Biochemist: What surface of this flavin oxidoreductase does our 64-residue minibinder cover?

The target sequence is: MTTAPHPSEPDRDVAHPAEAASLDGALDRESFGALFRRHPAGVAVVTLLDDGVPVGFTATSVISVSAQPAVLAFSINDTSSSWPAVSRAESVTINLLAADQRQVSTVFATSGVDRFAQADWQQLPTGEPVLRGTSGWISGHVLQRVPAGGSHLVLVAADRAQVFDAEPLVYRNRAYHQLIEYEI

The starting binder is: MEIWIESEQEGNRVSFKFYQRDDDGNIRVSDPTVIYVYDDNDFDERNGEFIGVLDDFRAFLESS

The two are predicted to dock like this:
């Protein structure tokens, strides 16, 4: 034992201070990704009208930011085929998918298909496309598009919403799930 | 009340500052939230980092 080397302990006296102060304890990105792949997320489809043409894409990054003022956000890659439309949009709708809508989620995440030909949707009086059969939707106007390293964070002031009885669709570990309520 | 975000990028490091103007016109600002973005991030990695940024923004707004 005492003659065995100390094989696993990191050498803390090697060039540690400056680099450690900025990134000390940082989790490597593969482990970070693996952890967040296991984190459950609600599934949404962001829909908007761009020069009269309906546009939509699946998002799992929708977050409520503030209740008063009512603000939400989502992220979008700058390489997304929907980004040009989102970069011009004055308003969008966030469609919170229902548990039985995993096919809708897949369609709005698939490139090269006519997404709205396969979807059950209508327009709000203000023009934004809205999907039917969801657990709810929020429509609003874009406050800000914040650049974030080849993506944008899009802040939306919520103007209108509808809530329905349907239970939400959940995404985790590259698979879809539904919620089951615990009995008390 | 008015809220916004400013971002700043240096290489693959992106920092965010959160701003709030209250009803009296006073502005407060957060300490920076920093993420690292890579060309080969997959969807779940990128999504997890942005959820973290937005959670920090919400926490900043609730701390007033």
């Amino acid at each position: 034992m005492t003659t065995a080397p100390h094989p696993s302990e990191p050498d803390r006296d090697v060039a540690h201070p400056a680099e450690a102060a900025s990134l000390d304890g940082a989790l490597d990105r593969e482990s970070f990704g693996a952890l967040f792949r296991r984190h459950p997320a609600g599934v949404a489809v962001v829909t908007l009208l761009d020069d009269g043409v309906p546009v939509g894409f699946t998002a799992t990054s929708v977050i409520s930011v503030s209740a008063q003022p009512a603000v939400l956000a989502f992220s979008i890659n700058d390489t997304s085929s929907s980004w040009p439309a989102v970069s011009r949009a004055e308003s969008v709708t966030i469609n919170l998918l229902a548990a039985d809508q995993r096919q809708v989620s897949t369609v709005f995440a698939t490139s090269g298909v006519d997404r709205f030909a396969q979807a059950d949707w209508q327009q709000l009086p203000t023009g934004e496309p809205v999907l039917r059969g969801t657990s709810g939707w929020i429509s609003g106007h874009v406050l800000q598009r914040v650049p974030a390293g080849g993506s944008h964070l899009v802040l939306v002031a919520a103007d209108r919403a509808q809530v329905f009885d349907a239970e939400p669709l959940v995404y985790r570990n590259r698979a879809y799930h539904q919620l089951i309520e615990y009995e008390i | 009340m008015e809220i916004w975000i400013e971002s700043e990028q240096e290489g693959n490091r992106v920092s965010f500052k959160f701003y709030q103007r209250d009803d009296d016109g006073n502005i407060r600002v957060s300490d920076p939230t920093v993420i690292y973005v890579y060309d080969d991030n997959d969807f779940d990695e990128r999504n997890g980092e942005f959820i973290g940024v937005l959670d920090d923004f919400r926490a900043f707004l609730e701390s007033s």

Structural biologist: It covers a largely hydrophobic sheet face, neighbouring loops and an arginine-bearing helical patch, using mainly its own helix and two strands. All structures and binding effects here are computed, not measured.

Biochemist: Binder Phe57, in the helix, rests against target Val65 and Leu155. Would p.Phe57Val make a stronger or weaker candidate?

Structural biologist: Far weaker, by prediction. The variant has no reliable placement, probably because valine cannot reach across that hydrophobic patch.

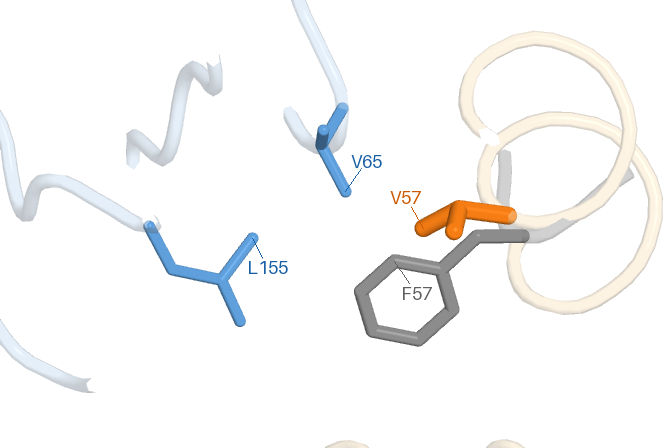
p.Phe57Val overlaid on the parent pose near target Val65 and Leu155, with the old side chain gray, the new orange and target residues blue. Dashes in these pictures mark polar contacts in a single prediction; the text counts only contacts that most of the models share.

Biochemist: Binder Tyr38 touches target Arg29, while binder Asn47, Phe50 and Ile51 cover target Thr60, Ser61, Ile63, Ser75, Ala148, Ser151 and Leu153. Should p.Tyr38Thr, p.Asn47Asp, p.Phe50Leu and p.Ile51His enter affinity maturation together?

Structural biologist: Optional; predicted binding seems unaffected. Binder Thr38 only grazes target Arg29, binder Asp47 hydrogen-bonds to target Ser75, and binder Leu50 and His51 together meet target Phe36, Ile63, Ser75 and Leu153. Gains and losses may cancel. The parent sequence, our best so far, stays.

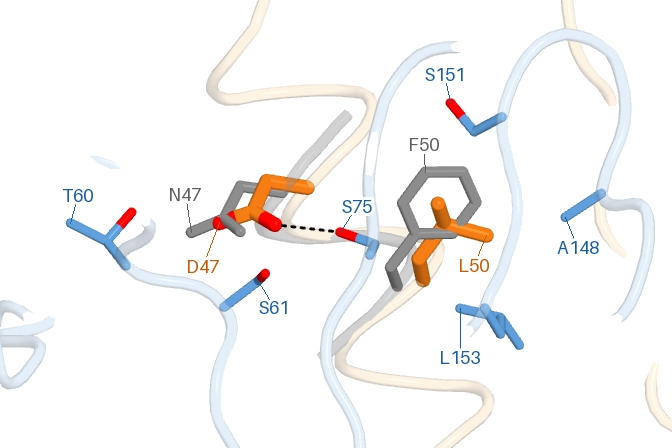
p.Phe50Leu and p.Asn47Asp near target Thr60, Ser75 and Leu153.

Biochemist: Binder Arg46 hydrogen-bonds to target Gly149 and Ser151, binder Gly48 skims target Phe32 and Phe36, and binder Leu54 sits on target Ile63 and Ala73. Your call on p.Arg46Gln, p.Gly48Met and p.Leu54Asn: keep, cut or indifferent?

Structural biologist: Cut; modelled binding worsens sharply. No dependable complex emerges. Putting polar asparagine on hydrophobic surface is a plausible cause, but any of the three could contribute.

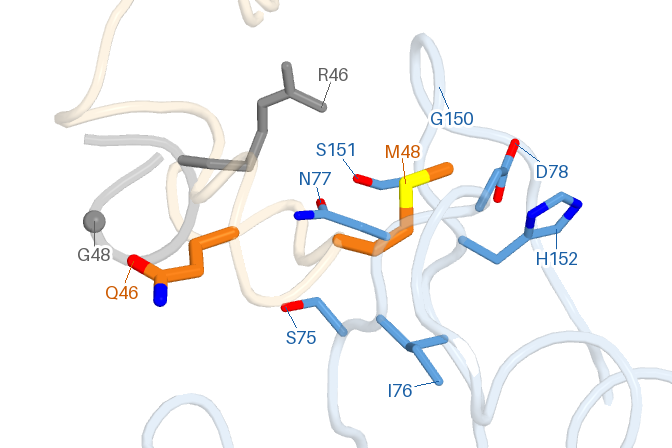
p.Gly48Met and p.Arg46Gln overlaid on the parent pose near target Ser75, Asn77 and Ser151.

Biochemist: Binder Leu61, late in the helix, brushes target Val65 and Ser66. Is p.Leu61Val stronger or weaker?

Structural biologist: Stronger, the prediction suggests, so it becomes the parent sequence. Valine brushes the same residues, and binder Asn47 loses its packing against target Ser61. The contacts don't explain the gain.

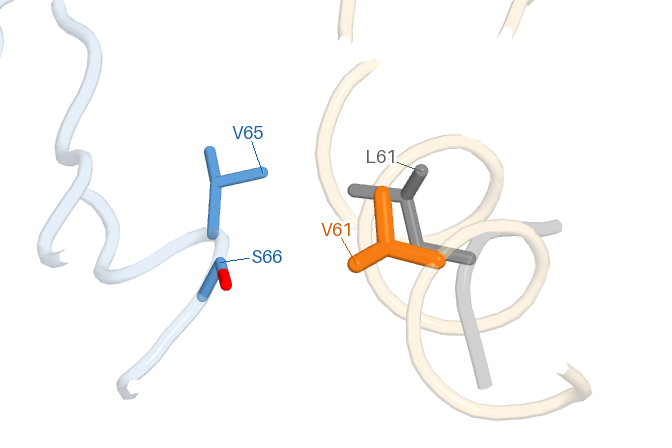
p.Leu61Val beside target Val65 and Ser66.

Biochemist: Binder Phe50 lies against target Ser75, Ala148, Ser151 and Leu153. Should p.Phe50Leu alone go forward?

Structural biologist: Yes; it boosts predicted binding and is adopted. Leucine retains target Ser75 and Leu153, and binder Val53 and Leu54 now reach that same leucine. A smaller side chain may let the helix settle better, outweighing a lost hydrogen bond to target Gly149 and a lost salt bridge to target Arg174.

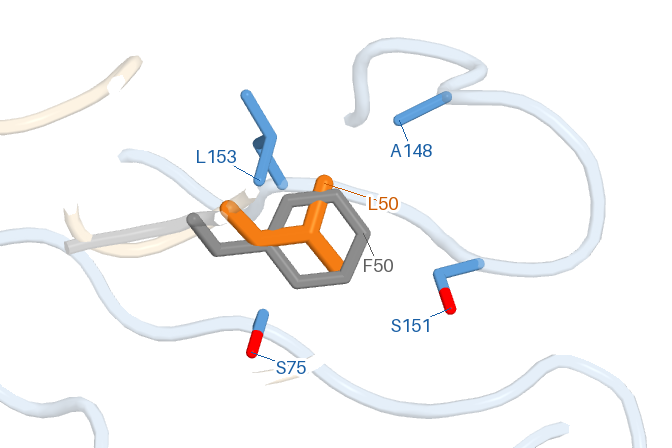
p.Phe50Leu among target Ser75, Ala148, Ser151 and Leu153.

Biochemist: Binder Trp4 grazes target Gln144 and Leu155, binder Val37 meets target Gly149, and binder Leu54 contacts target Ala73, Phe74 and Leu153. Keep or cut p.Trp4Tyr, p.Val37Gln and p.Leu54Lys?

Structural biologist: Cut; expected binding is far worse, and the binder cannot be placed with confidence. Burying lysine's charge is the likeliest problem, though it isn't isolated.

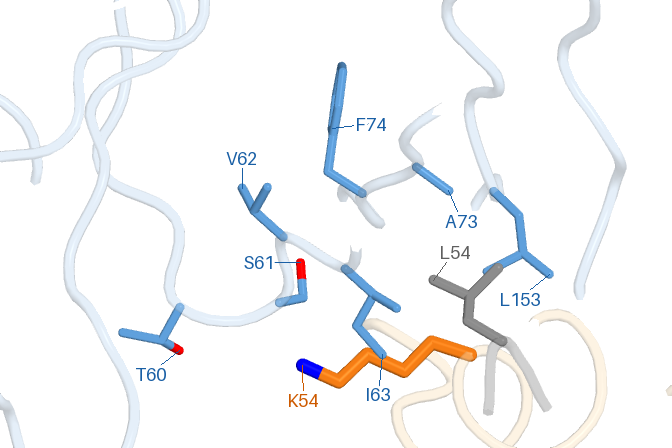
p.Leu54Lys overlaid on the parent pose near target Ala73, Phe74 and Leu153.

Biochemist: At that same hydrophobic site, would p.Leu54Phe alone be stronger or weaker?

Structural biologist: Much weaker, as modelled. Phenylalanine touches target Ile63, Ala73, Phe74 and Leu153, and binder Glu45 gains target Gly33, so lost contacts aren't the explanation. The ring may fit poorly in a space suited to leucine.

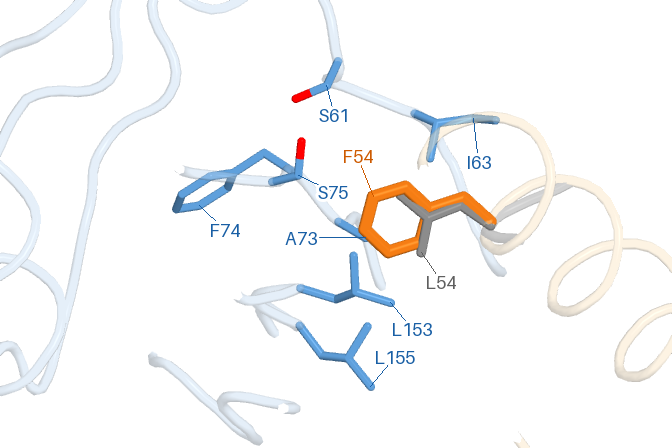
p.Leu54Phe near target Ile63, Ala73, Phe74 and Leu153, with the parent overlaid on the variant's pose.

Biochemist: Back to binder Phe57, on target Val65 and Leu155. Does p.Phe57Asp belong in the maturation round?

Structural biologist: No; it severely undermines predicted binding, leaving no credible pose. With valine also disfavored, this patch seems to need hydrophobic bulk.

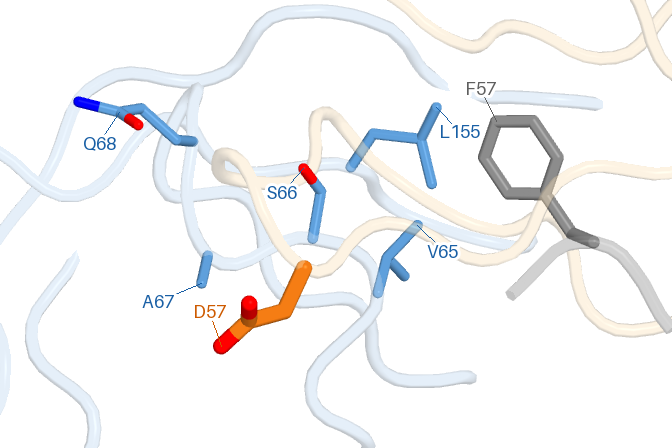
p.Phe57Asp overlaid on the parent pose near target Val65 and Leu155.

Biochemist: Binder Phe16, on the second strand, covers target Val146, Ala148 and Leu153. What's your call on p.Phe16Leu?

Structural biologist: Cut; computed binding worsens. Leucine only skims target Val146 and Leu153, and binder Val53 loses the latter too. The ring probably fills space that leucine leaves empty.

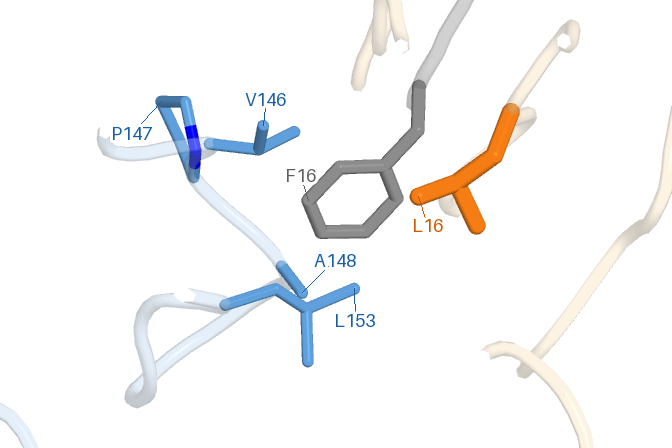
p.Phe16Leu facing target Val146, Ala148 and Leu153.

Biochemist: Binder Tyr38 leans on target Arg29, binder Asp42 pairs with target Arg37, and binder Ile51 contacts target Ser61 and Ile63. Stronger or weaker with p.Tyr38Asp, p.Asp42Pro and p.Ile51His?

Structural biologist: Weaker, by prediction. Binder Asp38 and His51 make only glancing contact, proline makes none consistently, and binder Asp40 loses its salt bridge to target Arg29. Lost charge pairing and looser packing could both matter.

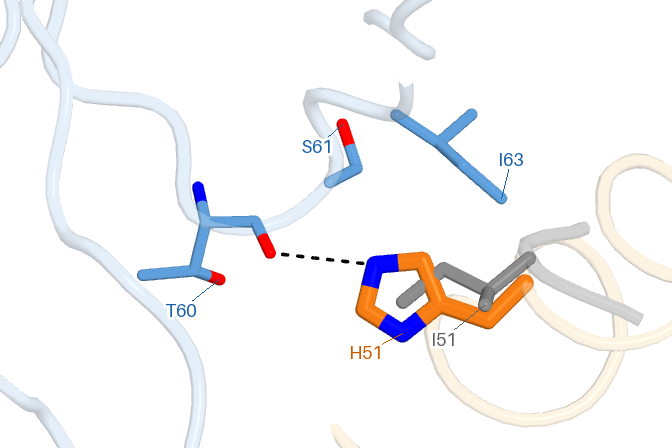
p.Ile51His near target Thr60, Ser61 and Ile63.

Biochemist: Binder Gln9, on the first strand, hardly reaches target Gly149, binder Asp31 has no steady partner, and binder Asp55 grazes target Ile63. Should p.Gln9Ile, p.Asp31Glu and p.Asp55Leu advance?

Structural biologist: Yes; predicted binding improves, and all three join the parent sequence. Binder Ile9 meets target Pro147, binder Leu55 covers target Ile63, and binder Asp42 regains target Arg174. The glutamate stays unengaged. Added hydrophobic contact may help, but no substitution earns individual credit.

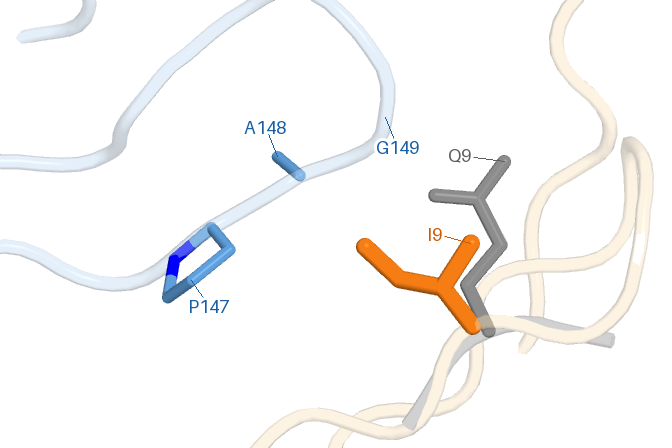
p.Gln9Ile beside target Pro147, Ala148 and Gly149.

Biochemist: With binder Ile9 now on target Pro147, is the reversal, p.Ile9Gln, keep, cut or indifferent?

Structural biologist: Indifferent; modelled binding is flat. Glutamine again just brushes target Gly149. The previous gain therefore probably owes more to the other substitutions, plausibly binder Leu55. Isoleucine stays.

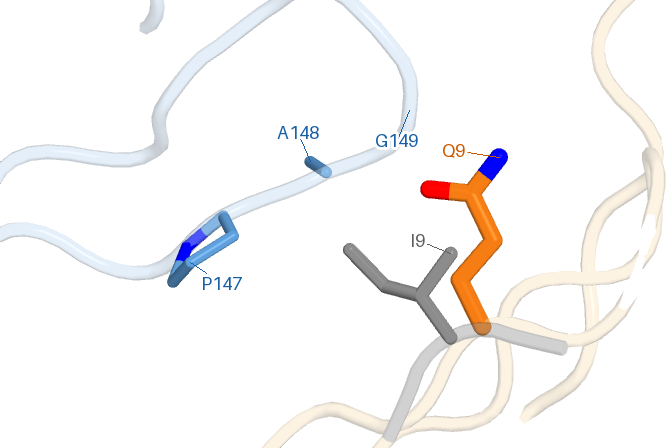
p.Ile9Gln beside target Pro147, Ala148 and Gly149.

Biochemist: Binder Arg58, in the helix, hydrogen-bonds to the backbone of target Ser64 and lies along target Val65. Is p.Arg58Leu a stronger or weaker candidate?

Structural biologist: Far weaker in the prediction, with no trustworthy bound arrangement. Leucine offers hydrophobic surface but no side-chain hydrogen bond, which suggests that this bond anchors the helix.

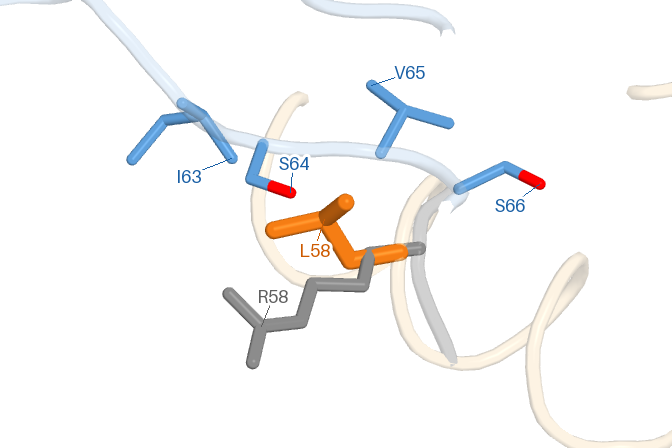
p.Arg58Leu overlaid on the parent pose near target Ser64 and Val65.

Biochemist: Binder Phe43, at the helix's start, now lightly touches target Thr60 and Asn77. Should p.Phe43Asp be included?

Structural biologist: Optional; computed binding seems unchanged, so the parent sequence stands. Aspartate merely grazes target Asn77, and the ring apparently contributes little.

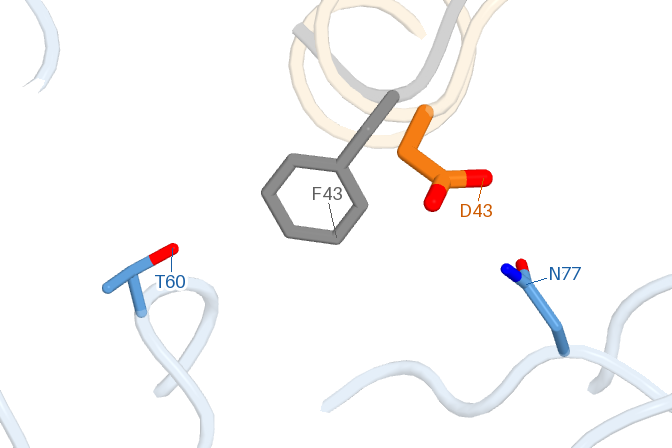
p.Phe43Asp near target Thr60 and Asn77.

Biochemist: Binder Val14 sits on target Ala148. Binder Tyr38 and, faintly, Asn41 touch target Arg29, while binder Glu49 skims target Phe32. Your call on p.Val14Ile, p.Tyr38Asp, p.Asn41Thr and p.Glu49Leu?

Structural biologist: Keep all four; predicted binding improves. Isoleucine retains target Ala148, and leucine settles against target Phe32. Target Arg29 gains a salt bridge from binder Asp38 and a hydrogen bond from binder Thr41, although binder Asp40 and Asp42 each lose a salt bridge. Better-matched chemistry may explain it, but the credit is shared, and p.Tyr38Asp also appears in an earlier, disfavored combination.

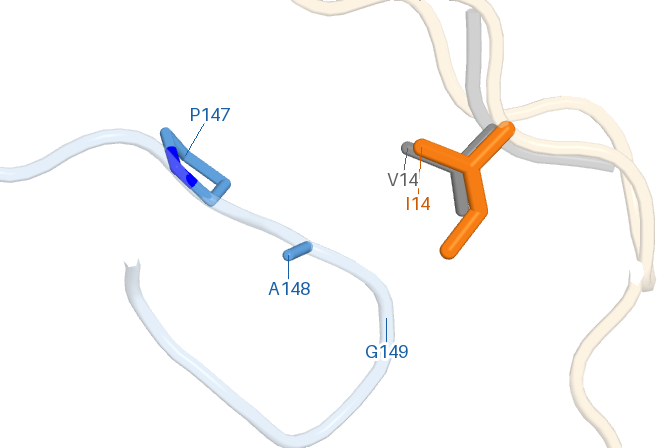
p.Val14Ile beside target Pro147, Ala148 and Gly149.

Biochemist: Binder Ile9 contacts target Pro147, binder Phe43 brushes target Asn77, and binder Asn47 hydrogen-bonds to target Thr60. Stronger or weaker with p.Ile9Gln, p.Phe43Asp and p.Asn47Gln?

Structural biologist: Neither; it is predicted to be equivalent and isn't adopted. Binder Asp43 and Gln47 hydrogen-bond to target Asn77 and Thr60 respectively, but the packing against target Pro147 goes, as does binder Arg46's bond to target Ser151. These exchanges may balance.

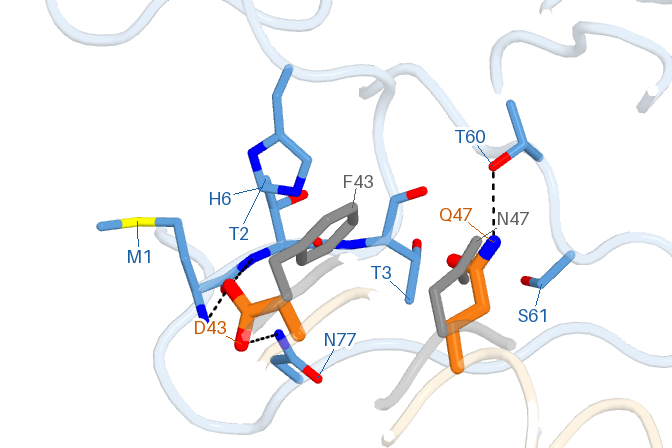
p.Asn47Gln and p.Phe43Asp near target Thr60, Ser61 and Asn77.

Biochemist: Binder Asp40, in the loop before the helix, makes a backbone hydrogen bond to target Arg29. Should p.Asp40Asn go into maturation?

Structural biologist: Optional; expected binding is about the same, and aspartate stays. Asparagine scarcely contacts target Arg29, which neighbouring binder residues probably hold well enough.

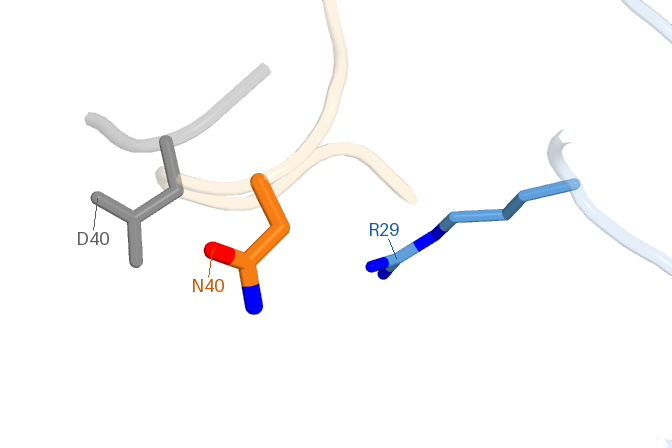
p.Asp40Asn beside target Arg29.

Biochemist: Which design is best overall?

Structural biologist: The one carrying p.Gln9Ile, p.Val14Ile, p.Asp31Glu, p.Tyr38Asp, p.Asn41Thr, p.Glu49Leu, p.Phe50Leu, p.Asp55Leu and p.Leu61Val. It is predicted to bind far better than the start, with a confidently modelled interface.

Its sequence is: MEIWIESEIEGNRISFKFYQRDDDGNIRVSEPTVIYVDDDTDFDERNGLLIGVLLDFRAFVESS

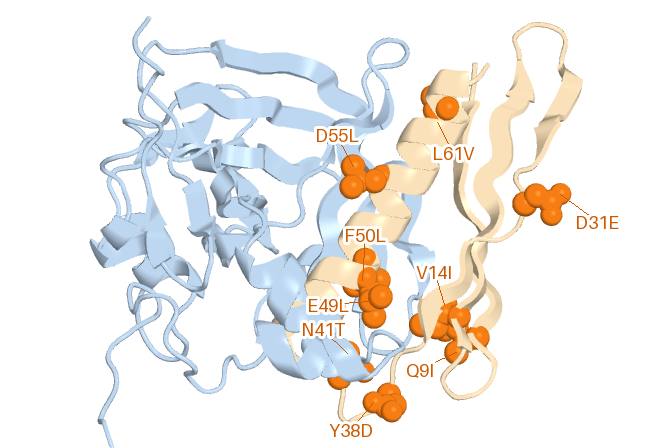
The final complex, with the target pale blue, the binder pale orange and side chains that differ from the start as orange spheres.

Biochemist: So what does this target want from a binder?

Structural biologist: The predictions favor hydrophobic side chains sized to the target's sheet: phenylalanine at binder positions 16 and 57, and leucine at 50 and 54. They also favor binder Arg58, which reaches the backbone of target Ser64. The binder's first strand hydrogen-bonds to target Gln144 and Pro147, though no substitution tests those bonds directly.

With support only from combined substitutions, they favor binder Leu49 and Leu55 against target Phe32 and Ile63, and acidic or hydrogen-bonding residues in the binder's loop facing target Arg29 and Arg37. Binder positions 9, 40 and 43 tolerate the alternatives tried, and valine is preferred at 61 for unclear reasons.

The predictions argue against shrinking binder Phe16 or Phe57, exchanging binder Arg58 for leucine, or putting a ring at binder position 54, where polar and charged side chains are probably best avoided too.